# Mutating a helical minibinder against a VRR-NUC domain protein

Target, a VRR-NUC domain protein or one domain of it: MIKPGYDLTGKPIPEKTIQDQIRSALSYTCYVFRANVGTFKQGNRFISTGLPKGFPDLFGFRKSDGKMFFIEVKNVKGRLSPEQIDFGKQMEKQKVLYGVARSVEDAFKIVGVRV

Starting binder, 94 residues: GEEEEEELEEEAEEEERAIKKFERELKRAKKLLKYFIKRLEKELENGGLSKETRKRKKKNLKARKNALKIVKMLLKLLARYRREFKEEIEEELQ

Here is the predicted structure of the unmutated complex.
């Protein structure tokens, strides 16, 4: 038995793999776009500027009615930053769907589409 | 030092490439949303729509207009970030 969120070798499934799985699974019912700039380094040597910190990895809208969504993707080990939490609060004011997904099933729940 | 400047330049180039990728995604989303909005507006000119169908299409139109507003806002934020990032890199290299 494989633990949820881990590969066959017992290592956490990488966040990028989960992002790709979610994009593929949602593509049937949604238009999904990547905002995956999360490979940027952050630190004293880098200018820590950019889109508001906490911007999610995926966004899109449902094909059926156009309802917009944003999904922050985390692997099994990942944690939300305060900035990611703040971003979610702002999106709720905009009448959009927002959530954190660690699996395809999580993403379906956030977007409100069938498996 | 010279090594630090070279590393900064390489990291700045990586950031610029990521910004361009995100911009392309936003522009693609914008084009798609404009297409659906235009199509829905044309469909709503049809006098033969049932009351329920008209109500549903108006709701869908509102949702897509809201999404377009957000995508346009994100494009403005990204453009501002790009300018500020470029200015900061130029300052660091002096």
């Amino acid at each position: 038995m494989i633990k949820p969120g881990y590969d066959l070798t017992g290592k956490p499934i990488p966040e990028k793999t989960i992002q790709d799985q979610i994009r593929s699974a949602l593509s049937y019912t949604c238009y999904v776009f990547r905002a995956n700039v999360g490979t940027f380094k952050q630190g004293n040597r880098f200018i820590s500027t950019g889109l508001p910190k906490g911007f999610p990895d995926l966004f899109g809208f449902r094909k059926s009615d156009g309802k917009m969504f944003f999904i922050e993707v985390k692997n099994v080990k990942g944690r939300l930053s305060p900035e990611q939490i703040d971003f979610g609060k702002q999106m709720e004011k905009q009448k959009v769907l927002y959530g954190v997904a660690r699996s395809v099933e999580d993403a379906f729940k956030i977007v409100g589409v069938r498996v | 030092g010279e090594e630090e400047e070279e590393e900064l330049e390489e990291e700045a180039e990586e950031e610029e490439r990521a910004i361009k990728k995100f911009e392309r995604e936003l522009k693609r989303a914008k084009k798609l949303l404009k297409y659906f909005i235009k199509r829905l507006e044309k469909e709503l000119e049809n006098g033969g729509l049932s009351k329920e169908t008209r109500k549903r299409k108006k709701k869908n139109l509102k949702a897509r207009k809201n999404a377009l507003k957000i995508v346009k806002m994100l494009l403005k934020l990204l453009a501002r970030y790009r300018r500020e990032f470029k200015e900061e890199i130029e300052e660091e290299l002096q």

The site centred on the target's strand residues Tyr31, Phe33, Phe59, Phe61 and Met68, a largely hydrophobic surface bordered by loops. The binder's first helix lay across the aromatic rings, while its second covered Met68 and hydrogen-bonded to loop backbone. Every structure and change in binding described here came from computation rather than experiment. Each step mutated the current lead, initially the starting binder.

## 1. Positions 18 and 63

With arginine in place of Ala18 and asparagine in place of Ala63, computed binding went up. Ala63 had only grazed a target loop, whereas the asparagine hydrogen-bonded to its Asp65 backbone and rested against Gly66 and Lys67. Arg18 made little contact, so the amide seemed the likelier contributor, although neither was tested alone. Both were carried forward.

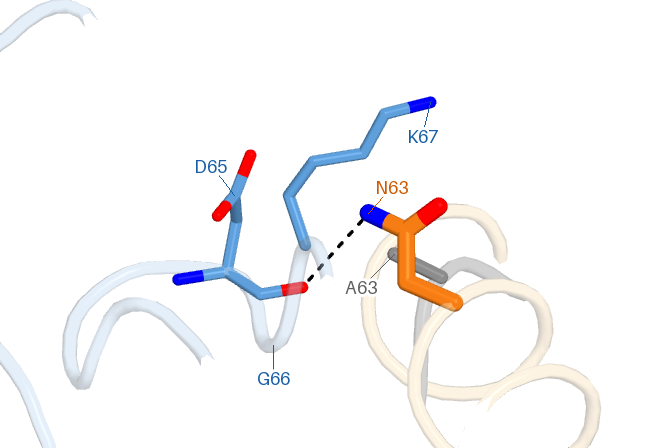
Asparagine (orange) in place of Ala63 (gray), with target Asp65, Gly66 and Lys67 (blue). Dashes in these pictures mark polar contacts in a single prediction; some don't hold up in repeat predictions, and the text doesn't count them.

## 2. Positions 11, 22 and 70

Glutamine in place of both Glu11 and Phe22, with threonine in place of Ile70, sent computed binding down. Gln22 hydrogen-bonded to the target backbone at Arg34 and Asn36 but gave up the ring's contacts with Val37, Leu51, Phe55 and Phe59. The other two positions kept their partners. The new bonds probably could not repay the lost hydrophobic burial.

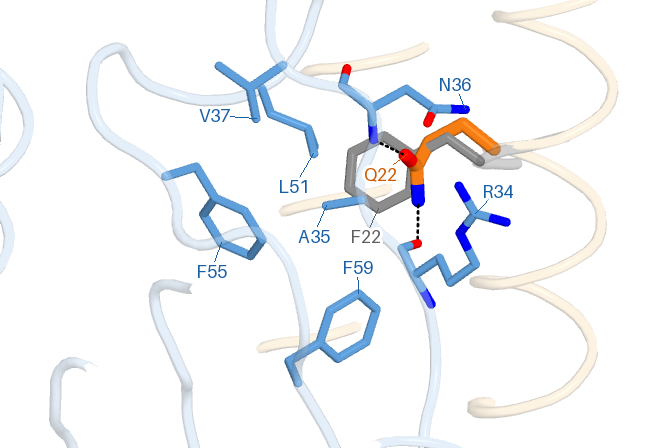
Glutamine in place of Phe22, with target Arg34, Asn36, Phe55 and Phe59.

## 3. Positions 8, 32 and 78

This step put tryptophan in place of Leu8, isoleucine in place of Leu32 and phenylalanine in place of Leu78, and computed binding fell. Position 8 lost target Phe40, and position 32 traded target Phe33 for Phe61. Phe78 engaged target Leu51 more fully, but binder Phe22 left target Phe55, suggesting disturbed packing nearby.

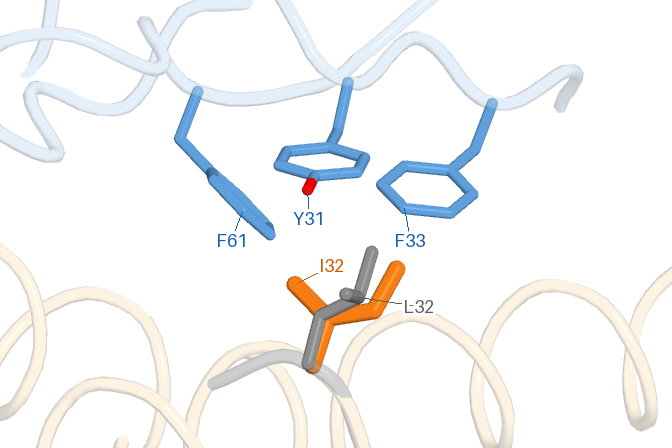
Isoleucine in place of Leu32, with target Tyr31, Phe33 and Phe61.

## 4. Positions 21, 25 and 88

Glutamine in place of Lys21, tryptophan in place of Glu25 and aspartate in place of Glu88 lowered computed binding. Trp25 still met target Phe33 but lacked glutamate's hydrogen bond to the Arg34 backbone. Gln21 drew away from target Asn36, and the shorter Asp88 exchanged a salt bridge with target Arg45 for a hydrogen bond to Ser48. Any of these losses could have contributed.

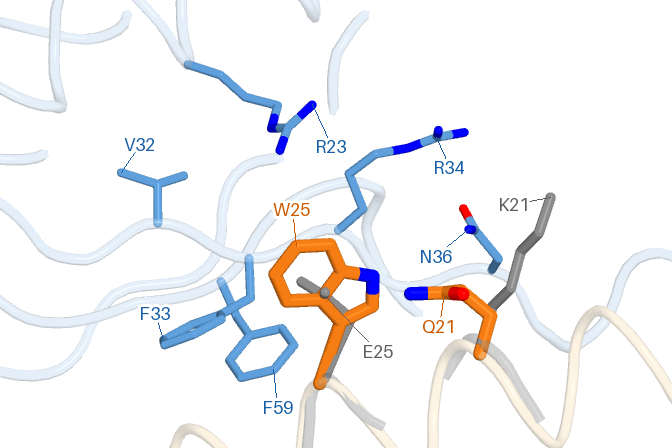
Tryptophan in place of Glu25 and glutamine in place of Lys21, with target Phe33, Arg34 and Asn36.

## 5. Positions 29, 36 and 71

With isoleucine in place of Ala29, methionine in place of Phe36 and tyrosine in place of Val71, computed binding went down sharply. No reliable complex emerged. Ala29 had sat against target Phe33, Phe36 against Tyr31, and Val71 at the fringe of Met68, so added bulk at 29 or 71 may have kept the helices from seating.

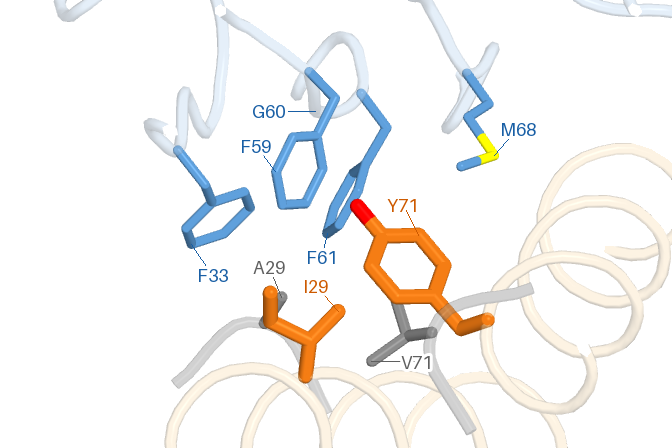
Isoleucine in place of Ala29 and tyrosine in place of Val71, with target Phe33, Phe59 and Met68.

## 6. Position 67

Phenylalanine in place of Ala67 drove computed binding far down. Alanine had rested on target Met68; the ring also reached Phe59, Gly60 and Phe61. However, binder Phe22 lost target Val37 and Phe55. The ring probably acted as a wedge, gaining local contacts at the expense of the wider fit.

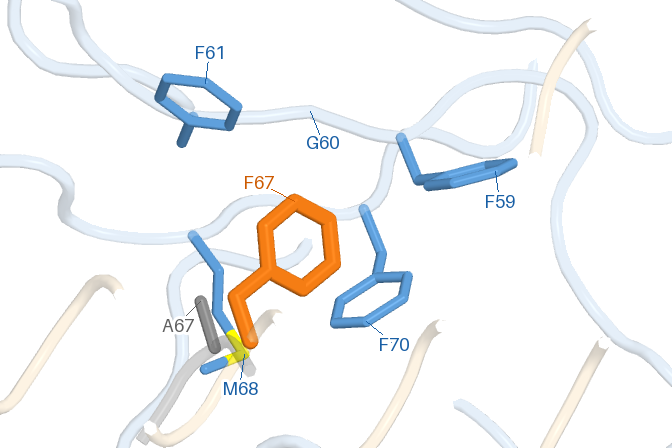
Phenylalanine in place of Ala67, with target Phe59, Phe61 and Met68.

## 7. Positions 88 and 92

Glutamine in place of Glu88 and leucine in place of Glu92 left computed binding about the same. Both glutamates had formed salt bridges with target Arg45, and their replacements made little or no contact. Those bridges apparently added little, as is common where water competes for the charges.

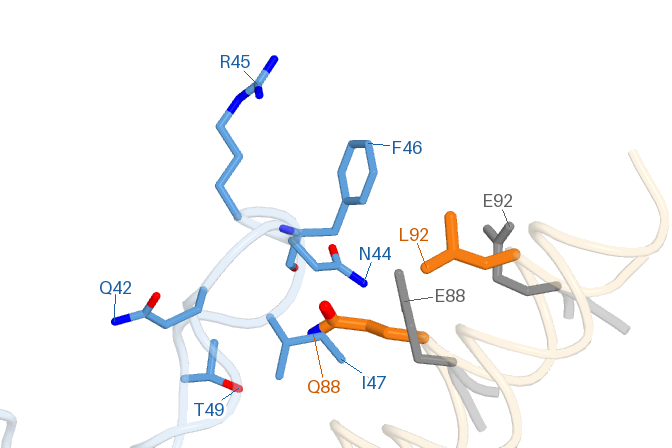
Leucine in place of Glu92 and glutamine in place of Glu88, with target Arg45 and Ile47.

## 8. Positions 25, 36 and 84

With asparagine in place of Glu25, glutamate in place of Phe36 and leucine in place of Glu84, computed binding held level. Asn25 preserved both the contact with target Phe33 and the hydrogen bond to the Arg34 backbone. Position 36 loosened from target Tyr31, and position 84 lost its hydrogen bond to target Thr49, at no evident net cost.

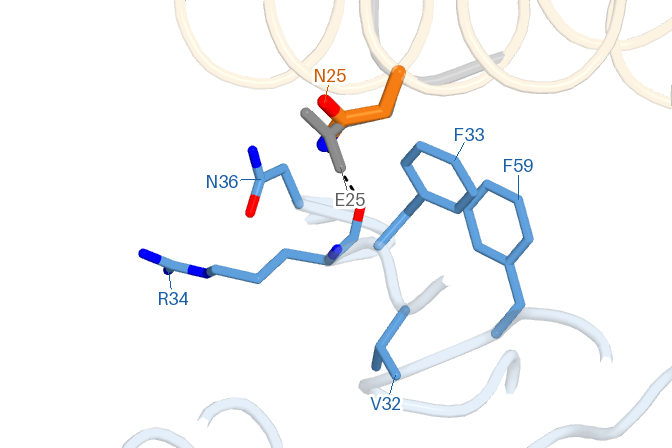
Asparagine in place of Glu25, with target Phe33 and Arg34.

## 9. Position 88

Glutamine in place of Glu88, now alone, made no appreciable difference to computed binding. The neutral amide stayed against target Ile47 without the salt bridge to Arg45. This suggested that losing the same bridge did not by itself explain step 4.

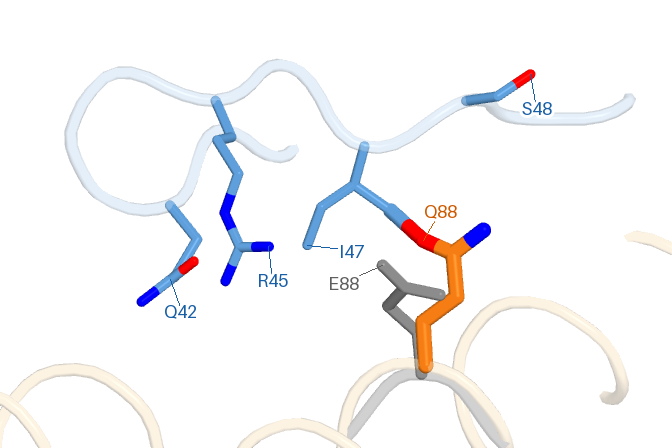
Glutamine in place of Glu88, with target Arg45 and Ile47.

## 10. Positions 33, 67 and 70

Alanine in place of Leu33, tyrosine in place of Ala67 and phenylalanine in place of Ile70 brought computed binding down steeply. The binder could not be placed with confidence. Leu33 had covered target Phe61, while the other two had shared target Met68. Crowding at 67 would agree with step 6, though the other mutations may also have hurt.

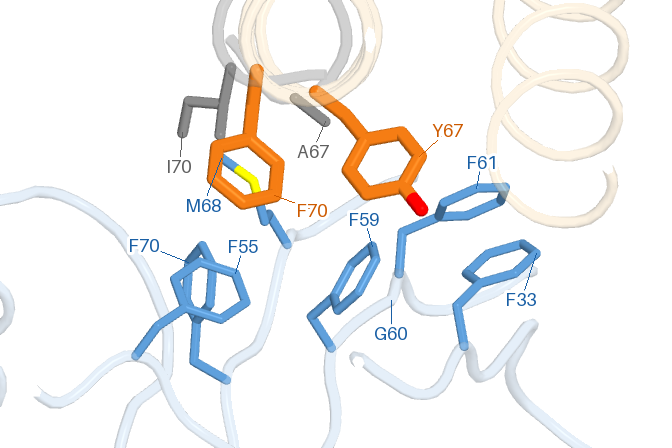
Phenylalanine in place of Ile70 and tyrosine in place of Ala67, with target Phe59, Phe61 and Met68.

## 11. Position 22

With leucine in place of Phe22, computed binding rose. Leucine kept target Ala35, Val37 and Phe55 but released Asn36, Leu51 and Phe59. Binder Leu74 picked up Leu51, and binder Glu25 reached Phe59 while losing its backbone hydrogen bond. A smaller, still hydrophobic residue perhaps let its neighbours settle closer. This design became the current lead.

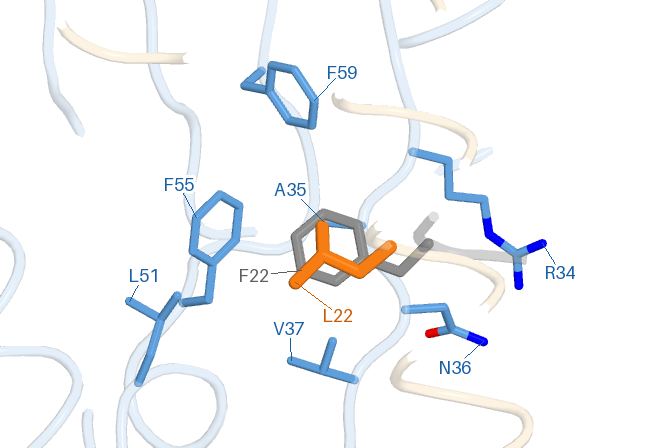
Leucine in place of Phe22, with target Ala35, Val37, Phe55 and Phe59.

## 12. Positions 11, 22 and 64

Glutamine in place of Glu11, isoleucine in place of Leu22 and histidine in place of Arg64 sent computed binding up. The binder shifted, with Ile22 now against target Pro52 and Phe55. Position 11 swapped a salt bridge with target Lys41 for a hydrogen bond to the Phe46 backbone. His64 lost arginine's bond to the target's Lys63 backbone but met Phe61, a plausible partner for its ring. All three were carried forward, their separate contributions unresolved.

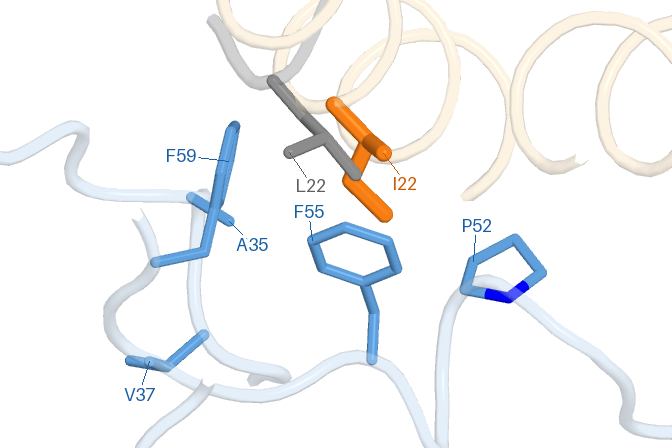
Isoleucine in place of Leu22, with target Val37, Pro52 and Phe55.

## 13. Positions 64 and 70

With glutamine in place of His64 and valine in place of Ile70, computed binding was essentially unchanged. Gln64 kept target Gly66 but lost Phe61, hinting that the ring contact was dispensable. Valine, though shorter than isoleucine, still reached the target's Met68, Phe70 and Gln94.

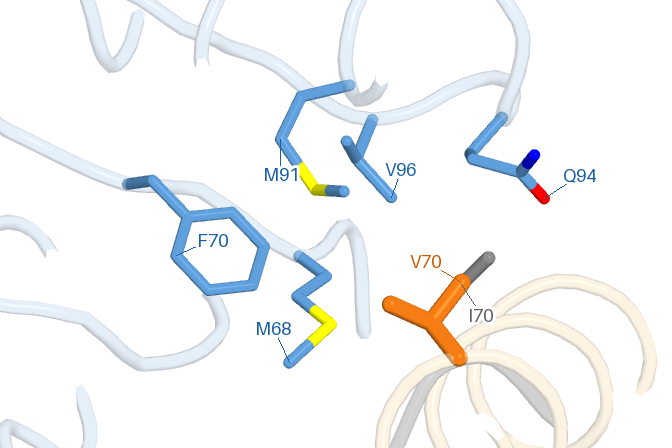
Valine in place of binder Ile70, with target Met68, Phe70 and Gln94.

## 14. Position 66

Glutamine in place of Asn66 left computed binding steady. The hydrogen bond moved from the backbone of target Lys95 to that of Gln94, so this loop appeared to accept an amide of either length.

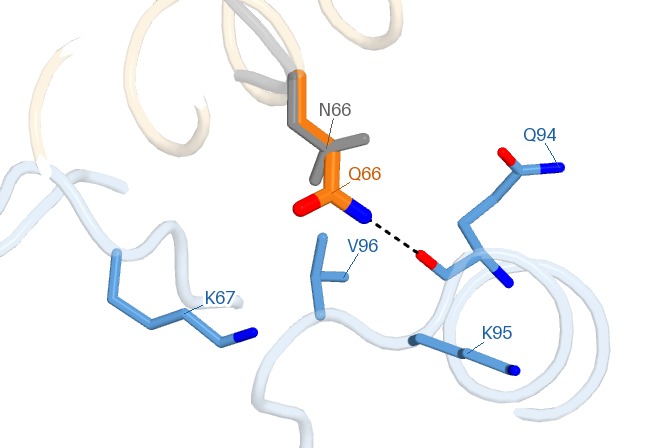
Glutamine in place of Asn66, with target Gln94 and Lys95.

## 15. Positions 18 and 67

This step put glutamine in place of Arg18 and tyrosine in place of Ala67, and computed binding dropped sharply. Arg18 had only brushed target Pro52; in a shifted complex, Gln18 met target Val37, Gly38 and Phe40. Tyr67 spread from target Met68 to Lys67 and Val96, while binder Ile22 lost Pro52. Bulk at binder position 67 was again the likelier cause.

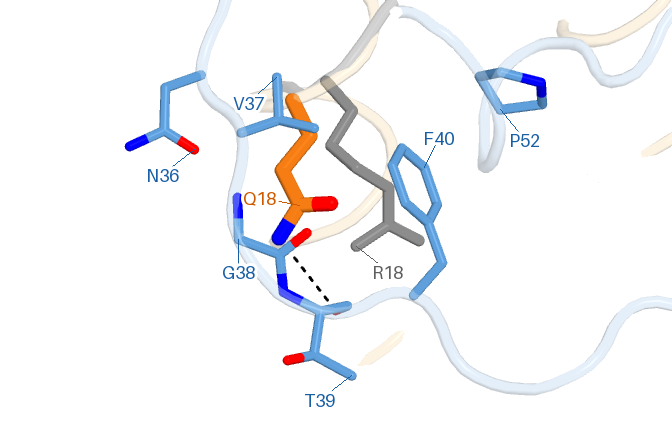
Glutamine in place of Arg18, with target Val37, Gly38, Phe40 and Pro52.

## 16. Position 67

Isoleucine in place of Ala67 took computed binding far down. It added target Phe61 and Gly66 to the Met68 contact, but the binder moved, parting its Leu8 from target Phe46 and its Ile22 from target Pro52. Even an aliphatic replacement seemed too large, pointing to size rather than aromaticity.

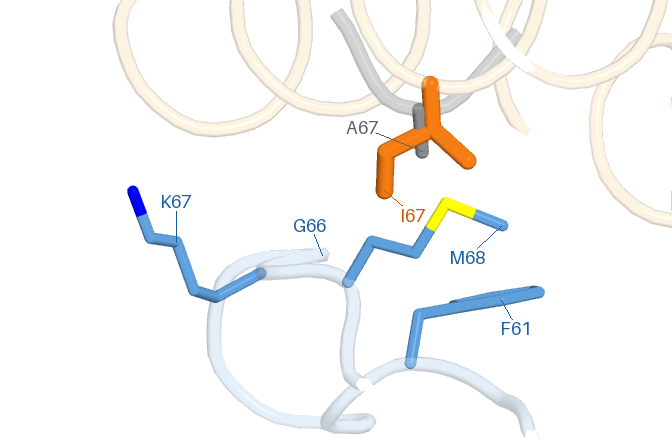
Isoleucine in place of Ala67, with target Phe61, Gly66 and Met68.

## 17. Positions 25, 74 and 85

With arginine in place of Glu25, alanine in place of Leu74 and glutamine in place of Phe85, computed binding went down. The binder shifted, and Arg25 brought a positive charge beside target Arg34. Ala74 lacked leucine's contacts with target Phe55, Phe70 and Phe87, and Gln85 left target Ile47. Repulsion and lost burial were both plausible causes.

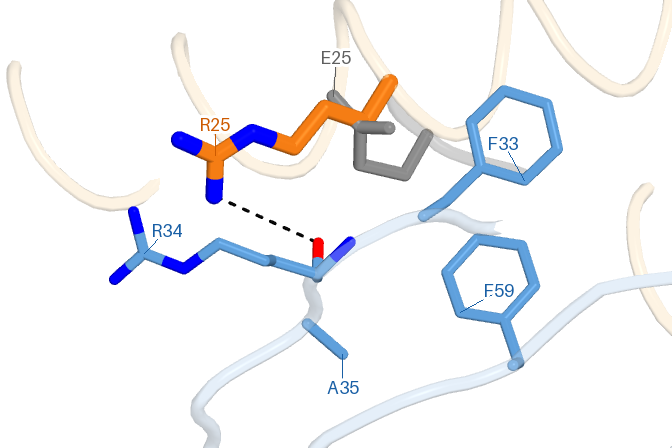
Arginine in place of Glu25, with target Phe33, Arg34 and Phe59.

## 18. Position 11

Alanine in place of Gln11 had no clear effect on computed binding. The methyl group touched target Asn44, and the hydrogen bond to the Phe46 backbone disappeared. That bond was therefore unlikely to explain the gain in step 12.

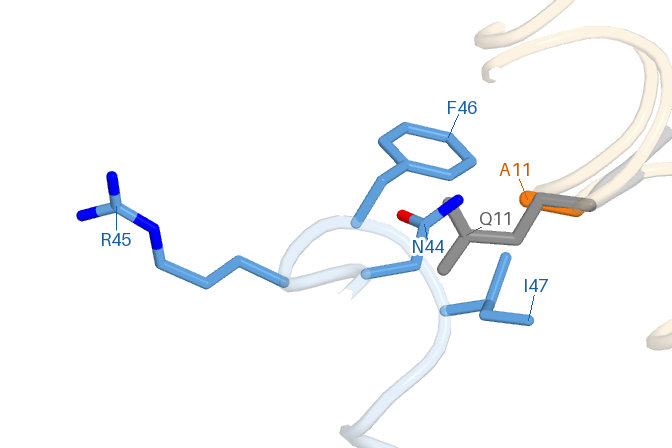
Alanine in place of Gln11, with target Asn44 and Phe46.

## 19. Positions 11 and 60

Isoleucine in place of Gln11 and tyrosine in place of Asn60 kept computed binding about level. Ile11 merely skimmed the target loop around Asn44, and Tyr60 stayed against target Asp65. Hydrogen bonds to the target backbone at Phe46 and Ser64 were both lost, and neither appeared essential.

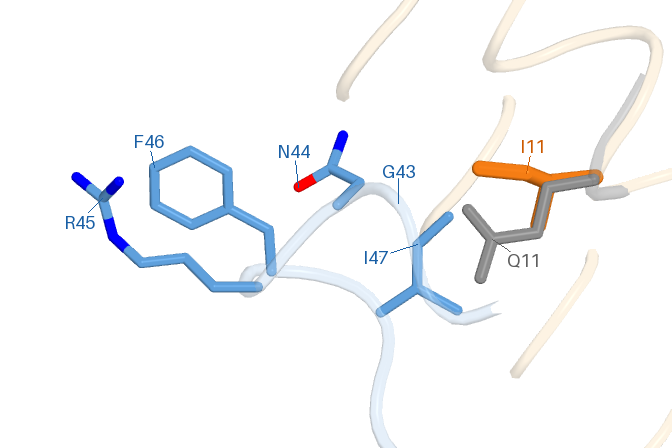
Isoleucine in place of Gln11, with target Gly43, Asn44, Phe46 and Ile47.

## The resulting design

The best design was the lead from step 12, with computed binding far above the start and a confidently predicted interface. It carried the new residues Gln11, Arg18, Ile22, Asn63 and His64.

Final binder: GEEEEEELEEQAEEEERRIKKIERELKRAKKLLKYFIKRLEKELENGGLSKETRKRKKKNLKNHKNALKIVKMLLKLLARYRREFKEEIEEELQ

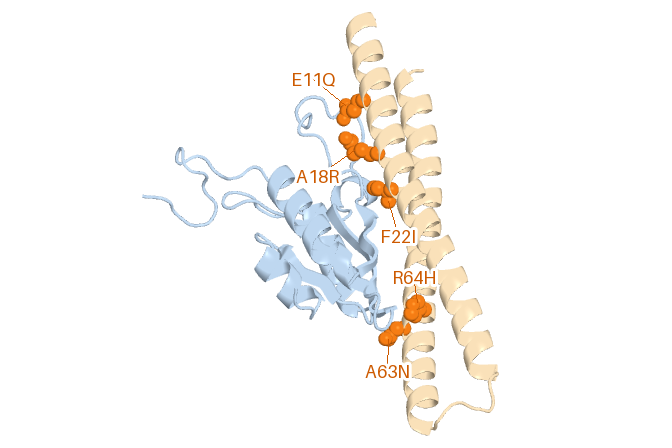
The final complex, with the target pale blue, the binder pale orange and side chains that differ from the start as orange spheres.

## What this target wanted from a binder

The predictions favored a close hydrophobic fit over added bulk. The clearest preference was for alanine at binder position 67, against target Met68: every design with a larger residue there fared far worse. At binder position 22, beside target Phe55, they favored a medium aliphatic side chain. Leucine improved on phenylalanine by itself, and isoleucine belonged to the best combination.

Binder Leu26, Ala29, Leu32, Leu33, Ile70 and Leu74 covered much of the remaining aromatic surface and seemed best kept nonpolar and near their original size, although none was tested alone. Among polar residues, the favored designs had asparagine at 63, bonded to the target backbone, and glutamate or asparagine at 25.

Binder positions 11, 60, 66, 88 and 92 tolerated change. The things to avoid were bulk at 67 and, on the weaker evidence of combined mutations, enlargement at 29, 70 or 71, a polar residue at 22, tryptophan or arginine at 25, and truncation of Leu74.